# Side-chain swaps in an antibody Fv against a Penicillium inhibitor I9 domain

The Fv covered a patch of strands and adjoining loops on an inhibitor I9 domain-containing protein from Penicillium, a surface mixing aliphatic, aromatic and acidic side chains. All structures and binding effects described here were computed, not measured.

Target sequence: MAENDYVVVFKDTATNDQIDKYANRVTNAGGSIHSIYYRNDNPIIYGFIAGIPHHIYSSFQDDDLIEYVEDVEAKEPL

Starting Fv: VH: QVQLVQSGAEVRKPGASVKVSCKASGDGFRLSIISWVRQAPGQGLEWMGSIFPFKGKTAYAQKFQGRVTITADESTSTAYMELSSLRSEDTAIYYCARLPLAHYENLSWGKGTLVTVSS VL: DIQMTQSPSTLSASIGDRVTITCRASEGIDDELAWYQQKPGKAPKLLIYKASNLKSGAPSRFSGSGSGTDFTLTISSLQPDDFATYYCQQLYSDVHTFGGGTKLEIK

Predicted structure:
Amino acid sequence: MAENDYVVVFKDTATNDQIDKYANRVTNAGGSIHSIYYRNDNPIIYGFIAGIPHHIYSSFQDDDLIEYVEDVEAKEPL
Amino acid sequence: QVQLVQSGAEVRKPGASVKVSCKASGDGFRLSIISWVRQAPGQGLEWMGSIFPFKGKTAYAQKFQGRVTITADESTSTAYMELSSLRSEDTAIYYCARLPLAHYENLSWGKGTLVTVSS
Amino acid sequence: DIQMTQSPSTLSASIGDRVTITCRASEGIDDELAWYQQKPGKAPKLLIYKASNLKSGAPSRFSGSGSGTDFTLTISSLQPDDFATYYCQQLYSDVHTFGGGTKLEIK
Repeated sequence: MAENDYVVVFKDTATNDQIDKYANRVTNAGGSIHSIYYRNDNPIIYGFIAGIPHHIYSSFQDDDLIEYVEDVEAKEPL
Repeated sequence: QVQLVQSGAEVRKPGASVKVSCKASGDGFRLSIISWVRQAPGQGLEWMGSIFPFKGKTAYAQKFQGRVTITADESTSTAYMELSSLRSEDTAIYYCARLPLAHYENLSWGKGTLVTVSS
Repeated sequence: DIQMTQSPSTLSASIGDRVTITCRASEGIDDELAWYQQKPGKAPKLLIYKASNLKSGAPSRFSGSGSGTDFTLTISSLQPDDFATYYCQQLYSDVHTFGGGTKLEIK
């Protein structure tokens, strides 16, 4: 796998349309969306898991709508 | 492997409440879904509810809405399930299960907690 | 809540048989389905995630398929260790409903 996978969790103030734009930004940059959790109006998890290309990753870390971004390749113990 | 350690067996009378704990080892508790699933003797698996500890958000099966409360304490990596207004049909093994969001393949189950409701 | 209808509820089979267990969702769930194996007195174990991905370490004779509403778990050649109860679970909605289970028994 050439790109890293990330968990992206959004603030409750984000709308589904706003989150869709972020997901589209990932796919338009050549990344991939692996899991989507924002299907309901008030979901238990508001975010997605995606392979995010390095060249756009930093724009996700300091975004006002994003609560949390974590690299998943290095986090789970064996 | 992440291990889930559940609290010990409980005996309650009808009308009481019970609170079962589930402690997760290792990192990543806050970005996991912790679910509570019960199994009555000879019966199938019944999902009761889940919590996303990072945000504290919960979802409950309609059957248990109003009777079950699921909470989490990130500082101790422990989830709790409290079931109130107990009836004899609530006698079951109560499992916790952990779904790490980034690693579905690492989904794991606790060993279960027997709750017996009898007069 | 999304209902998961699992069939058959009990299946008798012989060692070496090809076994198929089905699970149907009341509405589309994409590929957000897990299969579990449970033996008496034990907690369930994850067998298949995201409909078709075999958990590492699980025997290759197990496979899963399907998307949308119809899903199958297949055991290509039944072994003695495979006699157990199997459950599907949808993880698509916030309410993570299980199927009713399939008890796989020796004929």

Numbering runs sequentially along each chain. Binder residues are marked VH or VL, and unmarked residues belong to the target.

## 1. VH position 31 in CDR-H1

Applied to the starting design, VH leucine 31 to lysine was predicted to favor binding. The leucine had packed against Tyr68 and Glu70, whereas the lysine retained only Tyr68. Elsewhere, VH Ala102 reached Glu70, and hydrogen bonds formed from VH Asn106 to Glu76 and VL Glu32 to Ser35. VH Phe54 lost Val9, and VH Lys57 lost its salt bridge to Asp12.

A positive charge may have suited this acidic neighborhood, although the lysine formed no salt bridge. This mutant became the running best.

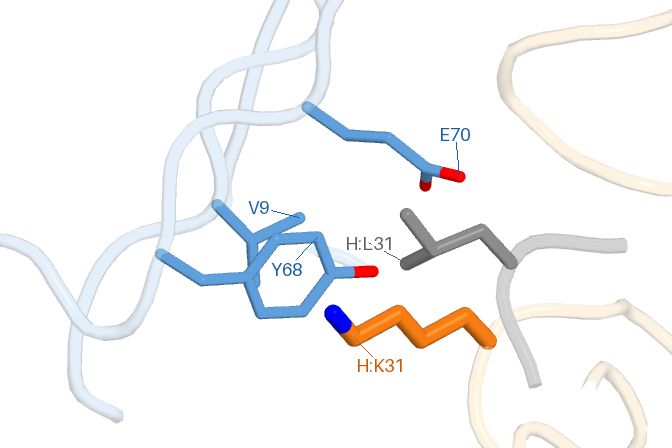
VH leucine 31 to lysine beside Val9, Tyr68 and Glu70, with the old side chain gray, the new one orange and target residues blue. In every panel, a dashed line is a polar contact in that particular model; a bond that most other predictions lack is treated as absent in the text.

## 2. VH position 54 in CDR-H2

The VH phenylalanine 54 to tyrosine change was neutral for predicted binding. Either ring lay against Glu67 and Tyr68, and the new hydroxyl added a hydrogen bond to Glu67. That bond may only have replaced bonds to water. The running best kept phenylalanine.

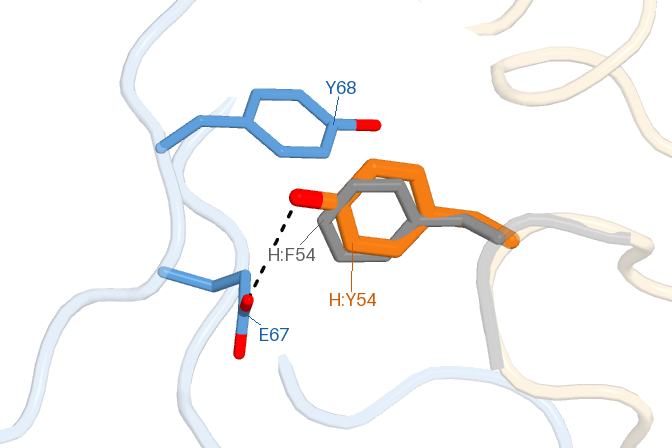
VH phenylalanine 54 to tyrosine, with Glu67 and Tyr68.

## 3. VH position 55 in CDR-H2

With VH lysine 55 swapped to arginine, predicted affinity was neither raised nor lowered relative to the running best. The lysine had formed salt bridges with Asp12 and Glu67, while the arginine simply rested against Lys11 and Asp12. Retaining a positive charge near these acids may have been enough. The lysine stayed.

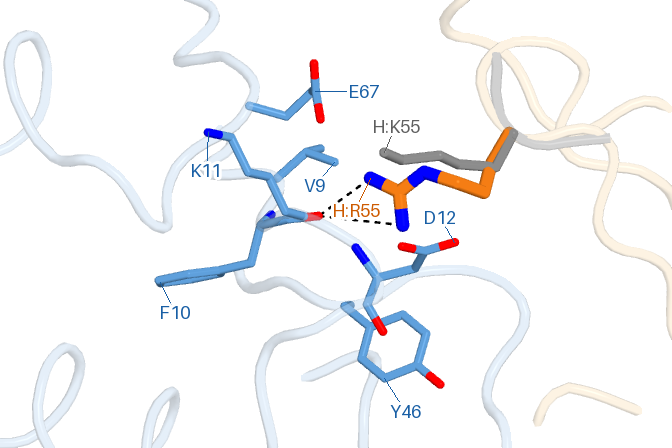
VH lysine 55 to arginine, with Lys11, Asp12 and Glu67.

## 4. VH position 102 in CDR-H3

Applied to the running best, VH alanine 102 to proline disfavored binding in the model. Alanine had contacted Glu70 and Val72; proline contacted Val7, Ile49 and Val72. Gains elsewhere included a salt bridge from VH Lys31 to Glu70, but VH Pro100 and VH His103 lost their packing on Glu76, and VH Leu101 lost Val7. The rigid ring probably disturbed the fit of its loop neighbors, and the swap was dropped.

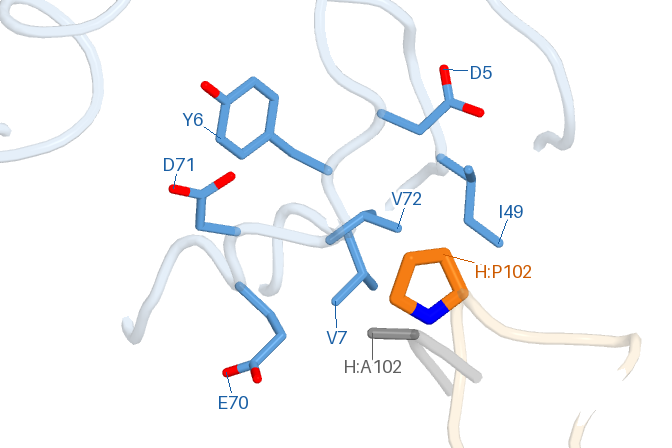
VH alanine 102 to proline, with Val7, Ile49, Glu70 and Val72.

## 5. VH position 104 in CDR-H3

The VH tyrosine 104 to arginine change was predicted to help binding. Packing against Ile49 gave way to a hydrogen bond with Ser35. The long, flexible arginine may have reached this polar strand residue more easily, and its charge may have complemented the acidic target. This mutant became the running best.

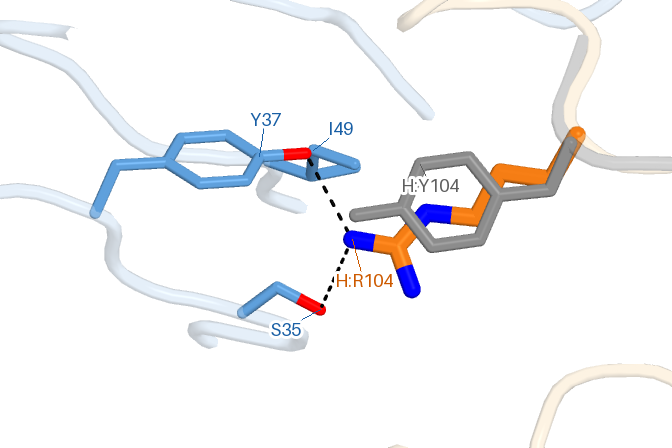
VH tyrosine 104 to arginine, with Ser35, Tyr37 and Ile49.

## 6. VH position 51 in CDR-H2 and VL position 92 in CDR-L3

VH isoleucine 51 to glutamate and VL tyrosine 92 to glutamine together raised predicted affinity over the running best. VH Ile51 had only grazed Ile44, and the glutamate made no consistent target contact. VL Tyr92 had packed against and hydrogen-bonded to Arg39, whereas the glutamine just brushed Asn40. VH Lys55 also lost packing on Asp12, and VH Lys57 a hydrogen bond to Asn42.

These losses did not explain the gain, and neither swap could be credited alone. Both entered the running best.

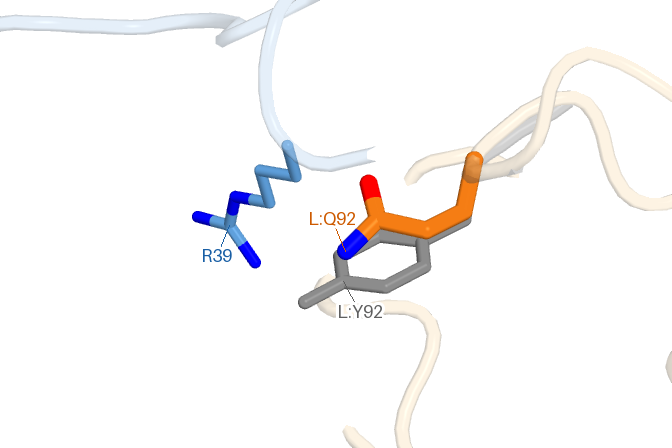
VL tyrosine 92 to glutamine, with Arg39.

## 7. VH position 57 in CDR-H2

Applied to the running best, VH lysine 57 to glutamine strongly disfavored predicted binding. In the running best, the lysine again formed a salt bridge with Asp12 while lying against Ile44. Glutamine preserved the packing but not the salt bridge, and VH Leu101 lost contact with Val7. The charge therefore appeared important, and the lysine was retained.

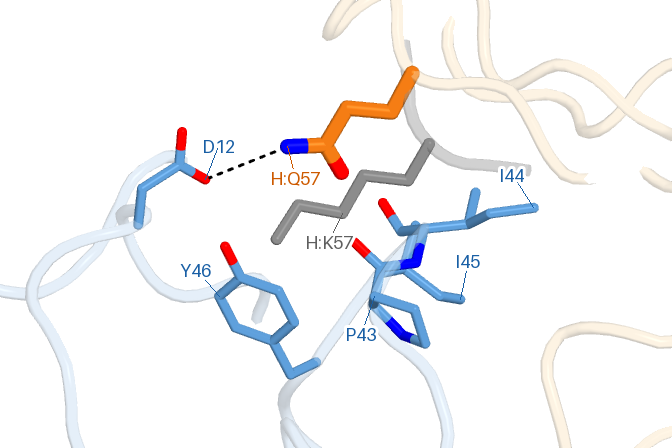
VH lysine 57 to glutamine, with Asp12 and Ile44.

## 8. VL position 93 in CDR-L3

The VL serine 93 to asparagine change was computed to be neutral for binding. Each small polar side chain made only glancing contact with Asn40, suggesting a peripheral position with little to contribute. The running best was unchanged.

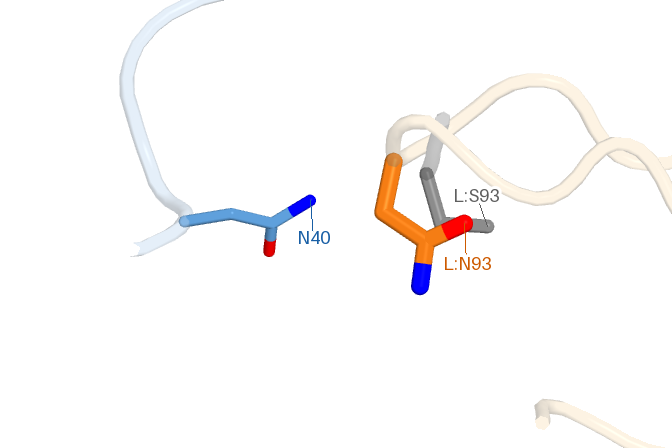
VL serine 93 to asparagine, with Asn40.

## 9. VH position 101 in CDR-H3

With VH leucine 101 swapped to glycine, predicted affinity fell far below that of the running best. The leucine had nestled against Val7 and Ile45, and the mutant could not be placed reliably on the target. Glycine presumably left this hydrophobic patch unfilled and loosened the loop. The swap was discarded.

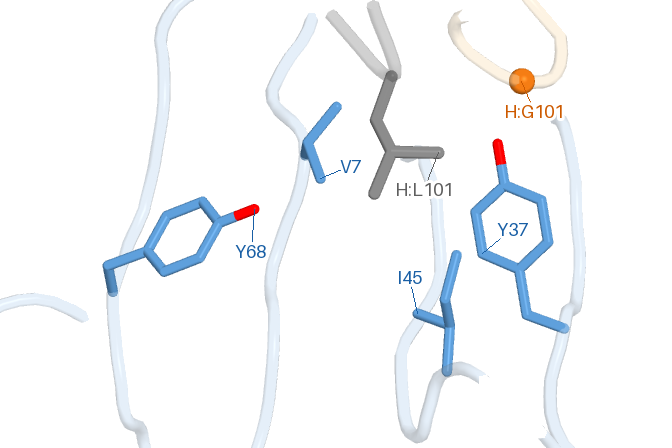
VH leucine 101 to glycine, laid onto the earlier design's pose, with Val7, Tyr37, Ile45 and Tyr68.

## 10. VH position 31 in CDR-H1

Applied to the running best, VH lysine 31 to isoleucine was predicted to disfavor binding heavily. The lysine had lain along Tyr68, but the mutant's binding mode was uncertain. Like the original leucine, isoleucine lacks a charge to complement nearby Glu70, and its branching close to the backbone may also have fitted poorly. The lysine stayed.

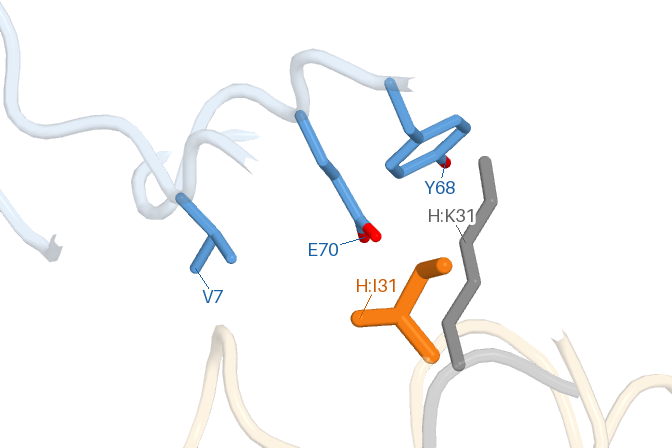
VH lysine 31 to isoleucine, with Val7, Tyr68 and Glu70.

## 11. VH position 101 in CDR-H3 and VL position 30 in CDR-L1

The combined VH leucine 101 to tyrosine and VL aspartate 30 to threonine changes badly hurt predicted binding. No dependable pose emerged. VH Leu101 had contacted Val7 and Ile45, while VL Asp30 had no lasting target contact in the running best. Crowding by the tyrosine ring was thus a plausible cause, but the swaps were not tested separately. Neither was kept.

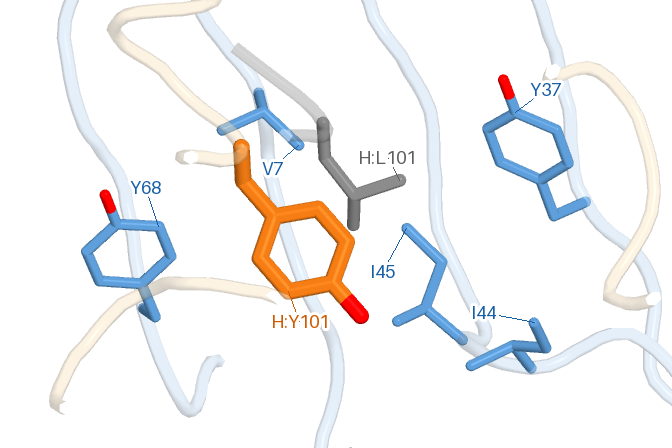
VH leucine 101 to tyrosine, with Val7, Tyr37, Ile44, Ile45 and Tyr68.

## 12. VH position 58 in CDR-H2

With VH threonine 58 swapped to valine, computed affinity stayed about level with the running best. These similarly shaped residues each only skimmed Ile44, so exchanging a hydroxyl for a methyl group apparently mattered little. Threonine remained.

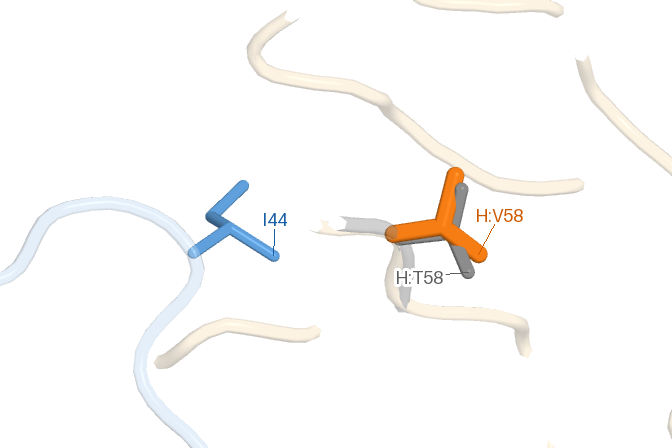
VH threonine 58 to valine, with Ile44.

## 13. VH position 31 in CDR-H1

Applied to the running best, VH lysine 31 to tyrosine strongly disfavored binding in the prediction. Whereas the lysine had packed on Tyr68, the mutant gave no trustworthy pose. An aromatic ring could in principle stack there, but it apparently did not substitute for a flexible, positively charged side chain. The swap was dropped.

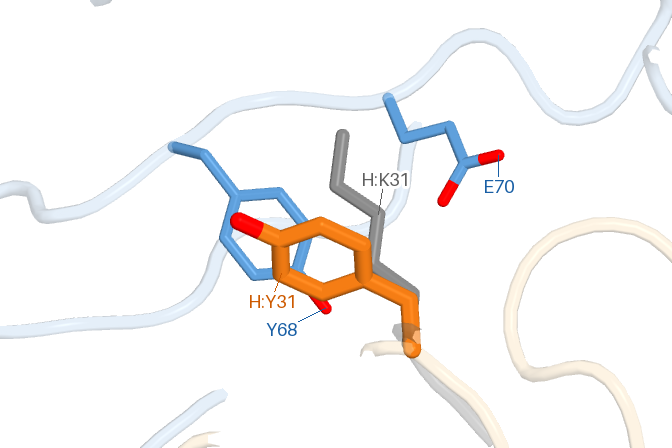
VH lysine 31 to tyrosine, laid onto the earlier design's pose, with Tyr68 and Glu70.

## 14. VH position 33 in CDR-H1

The VH isoleucine 33 to threonine change was predicted to hurt binding severely. Isoleucine had packed against Ile45, which the shorter, more polar threonine scarcely reached. This probably weakened the hydrophobic cluster around Ile45, shared with VH Phe52 and VH Leu101. The isoleucine was retained.

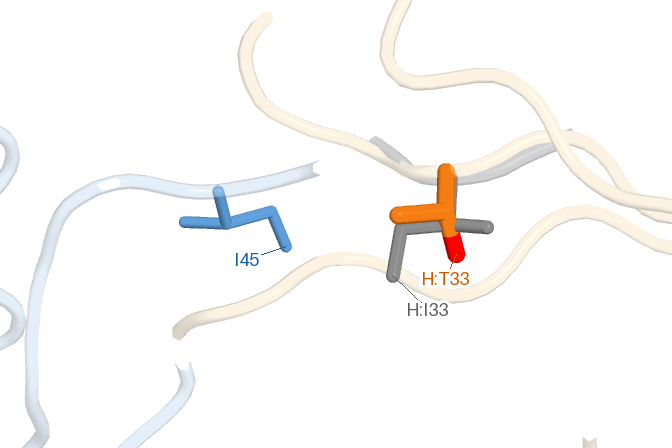
VH isoleucine 33 to threonine, with Ile45.

## 15. VH positions 98 and 100 in CDR-H3

VH arginine 98 to methionine and VH proline 100 to arginine together lowered predicted affinity sharply relative to the running best. VH Arg98 had formed a salt bridge with Glu76, and VH Pro100 had packed against it. The methionine had no stable target contact, and the new arginine hydrogen-bonded to the Val72 backbone.

The Fv shifted, with VH His103 reaching Ile49 and VH Arg104 reaching Tyr37 and Asn42. However, VH His103 and VH Asn106 lost Glu76, and VH Ala102 lost Glu70. Dismantling the network around Glu76 was the likely cost, though it could not be assigned to either swap. Both were discarded.

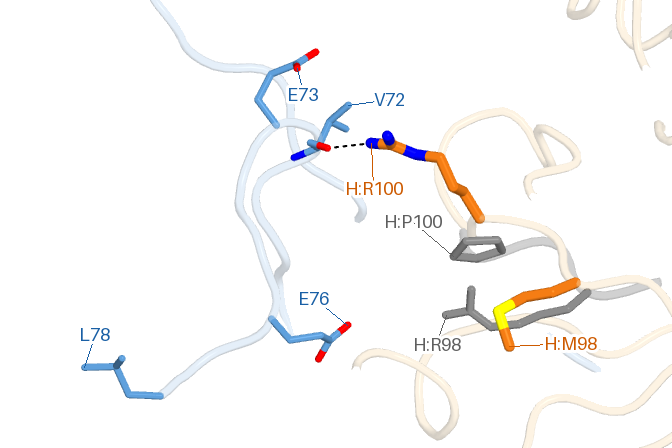
VH arginine 98 to methionine and VH proline 100 to arginine, with Val72, Glu73, Glu76 and Leu78.

## 16. VH position 31 in CDR-H1

Applied to the running best, VH lysine 31 to glutamate greatly disfavored modelled binding. The lysine had contacted Tyr68; the mutant's placement was unresolved. A negative charge would be expected to repel Glu70. Since leucine, isoleucine and tyrosine had also fared worse than lysine, a preference for positive charge fitted the whole series. The running best stood.

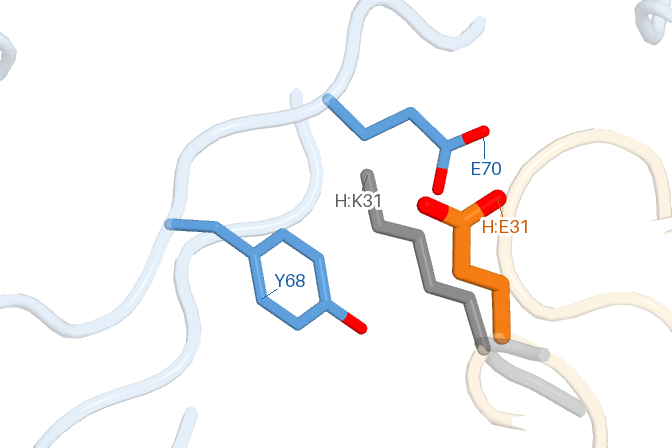
VH lysine 31 to glutamate, laid onto the earlier design's pose, with Tyr68 and Glu70.

## 17. VH position 102 in CDR-H3

The VH alanine 102 to serine change hurt predicted binding by a wide margin. In the running best, the alanine sat against Val7, Glu70 and Val72, but the mutant yielded no reliable complex. Together with the proline result, this suggested a snug, largely nonpolar site that tolerated neither a hydroxyl nor a rigid ring. Alanine was kept.

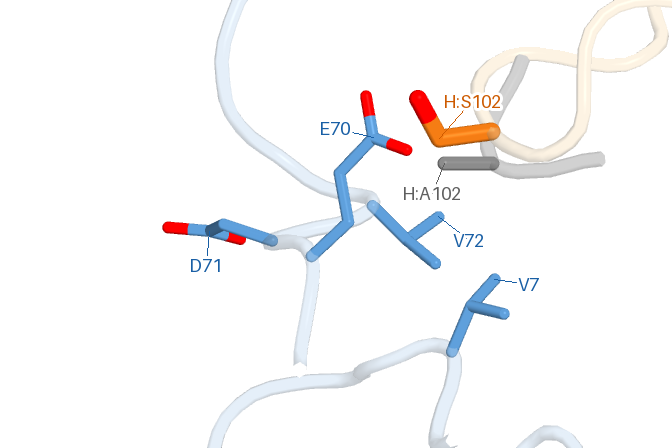
VH alanine 102 to serine, laid onto the earlier design's pose, with Val7, Glu70, Asp71 and Val72.

## 18. VH position 58 in CDR-H2

With VH threonine 58 swapped to methionine, predicted affinity was neither raised nor lowered relative to the running best. The longer side chain still only grazed Ile44, and a new hydrogen bond from VL Gln92 to Arg39 brought no evident benefit. As with valine, the position seemed permissive, and threonine stayed.

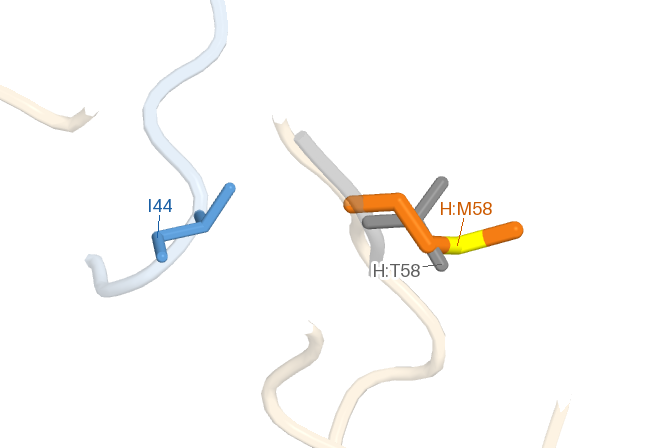
VH threonine 58 to methionine, with Ile44.

## The best design and what the target favors

The best design was mutant 6, carrying VH leucine 31 to lysine, VH isoleucine 51 to glutamate, VH tyrosine 104 to arginine and VL tyrosine 92 to glutamine. It was predicted to bind far better than the starting Fv, with moderate confidence in the modelled interface.

Final Fv: VH: QVQLVQSGAEVRKPGASVKVSCKASGDGFRKSIISWVRQAPGQGLEWMGSEFPFKGKTAYAQKFQGRVTITADESTSTAYMELSSLRSEDTAIYYCARLPLAHRENLSWGKGTLVTVSS VL: DIQMTQSPSTLSASIGDRVTITCRASEGIDDELAWYQQKPGKAPKLLIYKASNLKSGAPSRFSGSGSGTDFTLTISSLQPDDFATYYCQQLQSDVHTFGGGTKLEIK

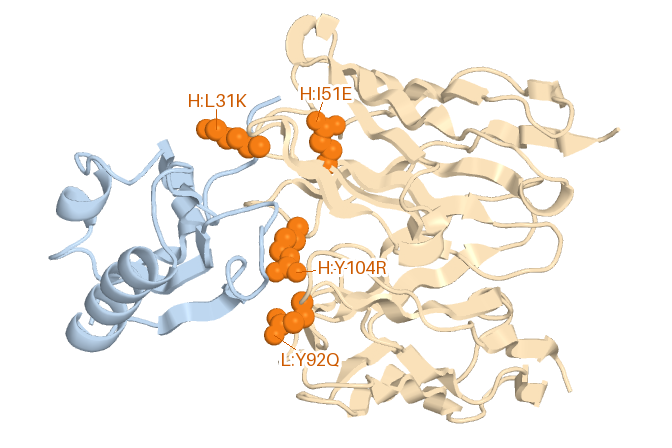
The whole final complex, with the target pale blue, the binder pale orange and side chains that differ from the start as orange spheres.

The predictions favored closely fitted nonpolar side chains on the patch formed by Val7, Ile45 and Val72: isoleucine at VH 33, leucine at VH 101 and alanine at VH 102. Around it, they favored positive charge facing the target's acids, with lysine at VH 31 near Glu70 and at VH 57 against Asp12. VH Arg98 and VH Pro100 were best retained as a pair at Glu76. Arginine was preferred to tyrosine at VH 104, although its bond to Ser35 was not a steady feature of the final model. VH Glu51 and VL Gln92 were supported only in combination.

The swaps tried at VH 54, VH 55, VH 58 and VL 93 made little predicted difference. The predictions argued against neutral or acidic residues at VH 31, removing the charge at VH 57, shrinking VH 33 or VH 101, and placing serine or proline at VH 102.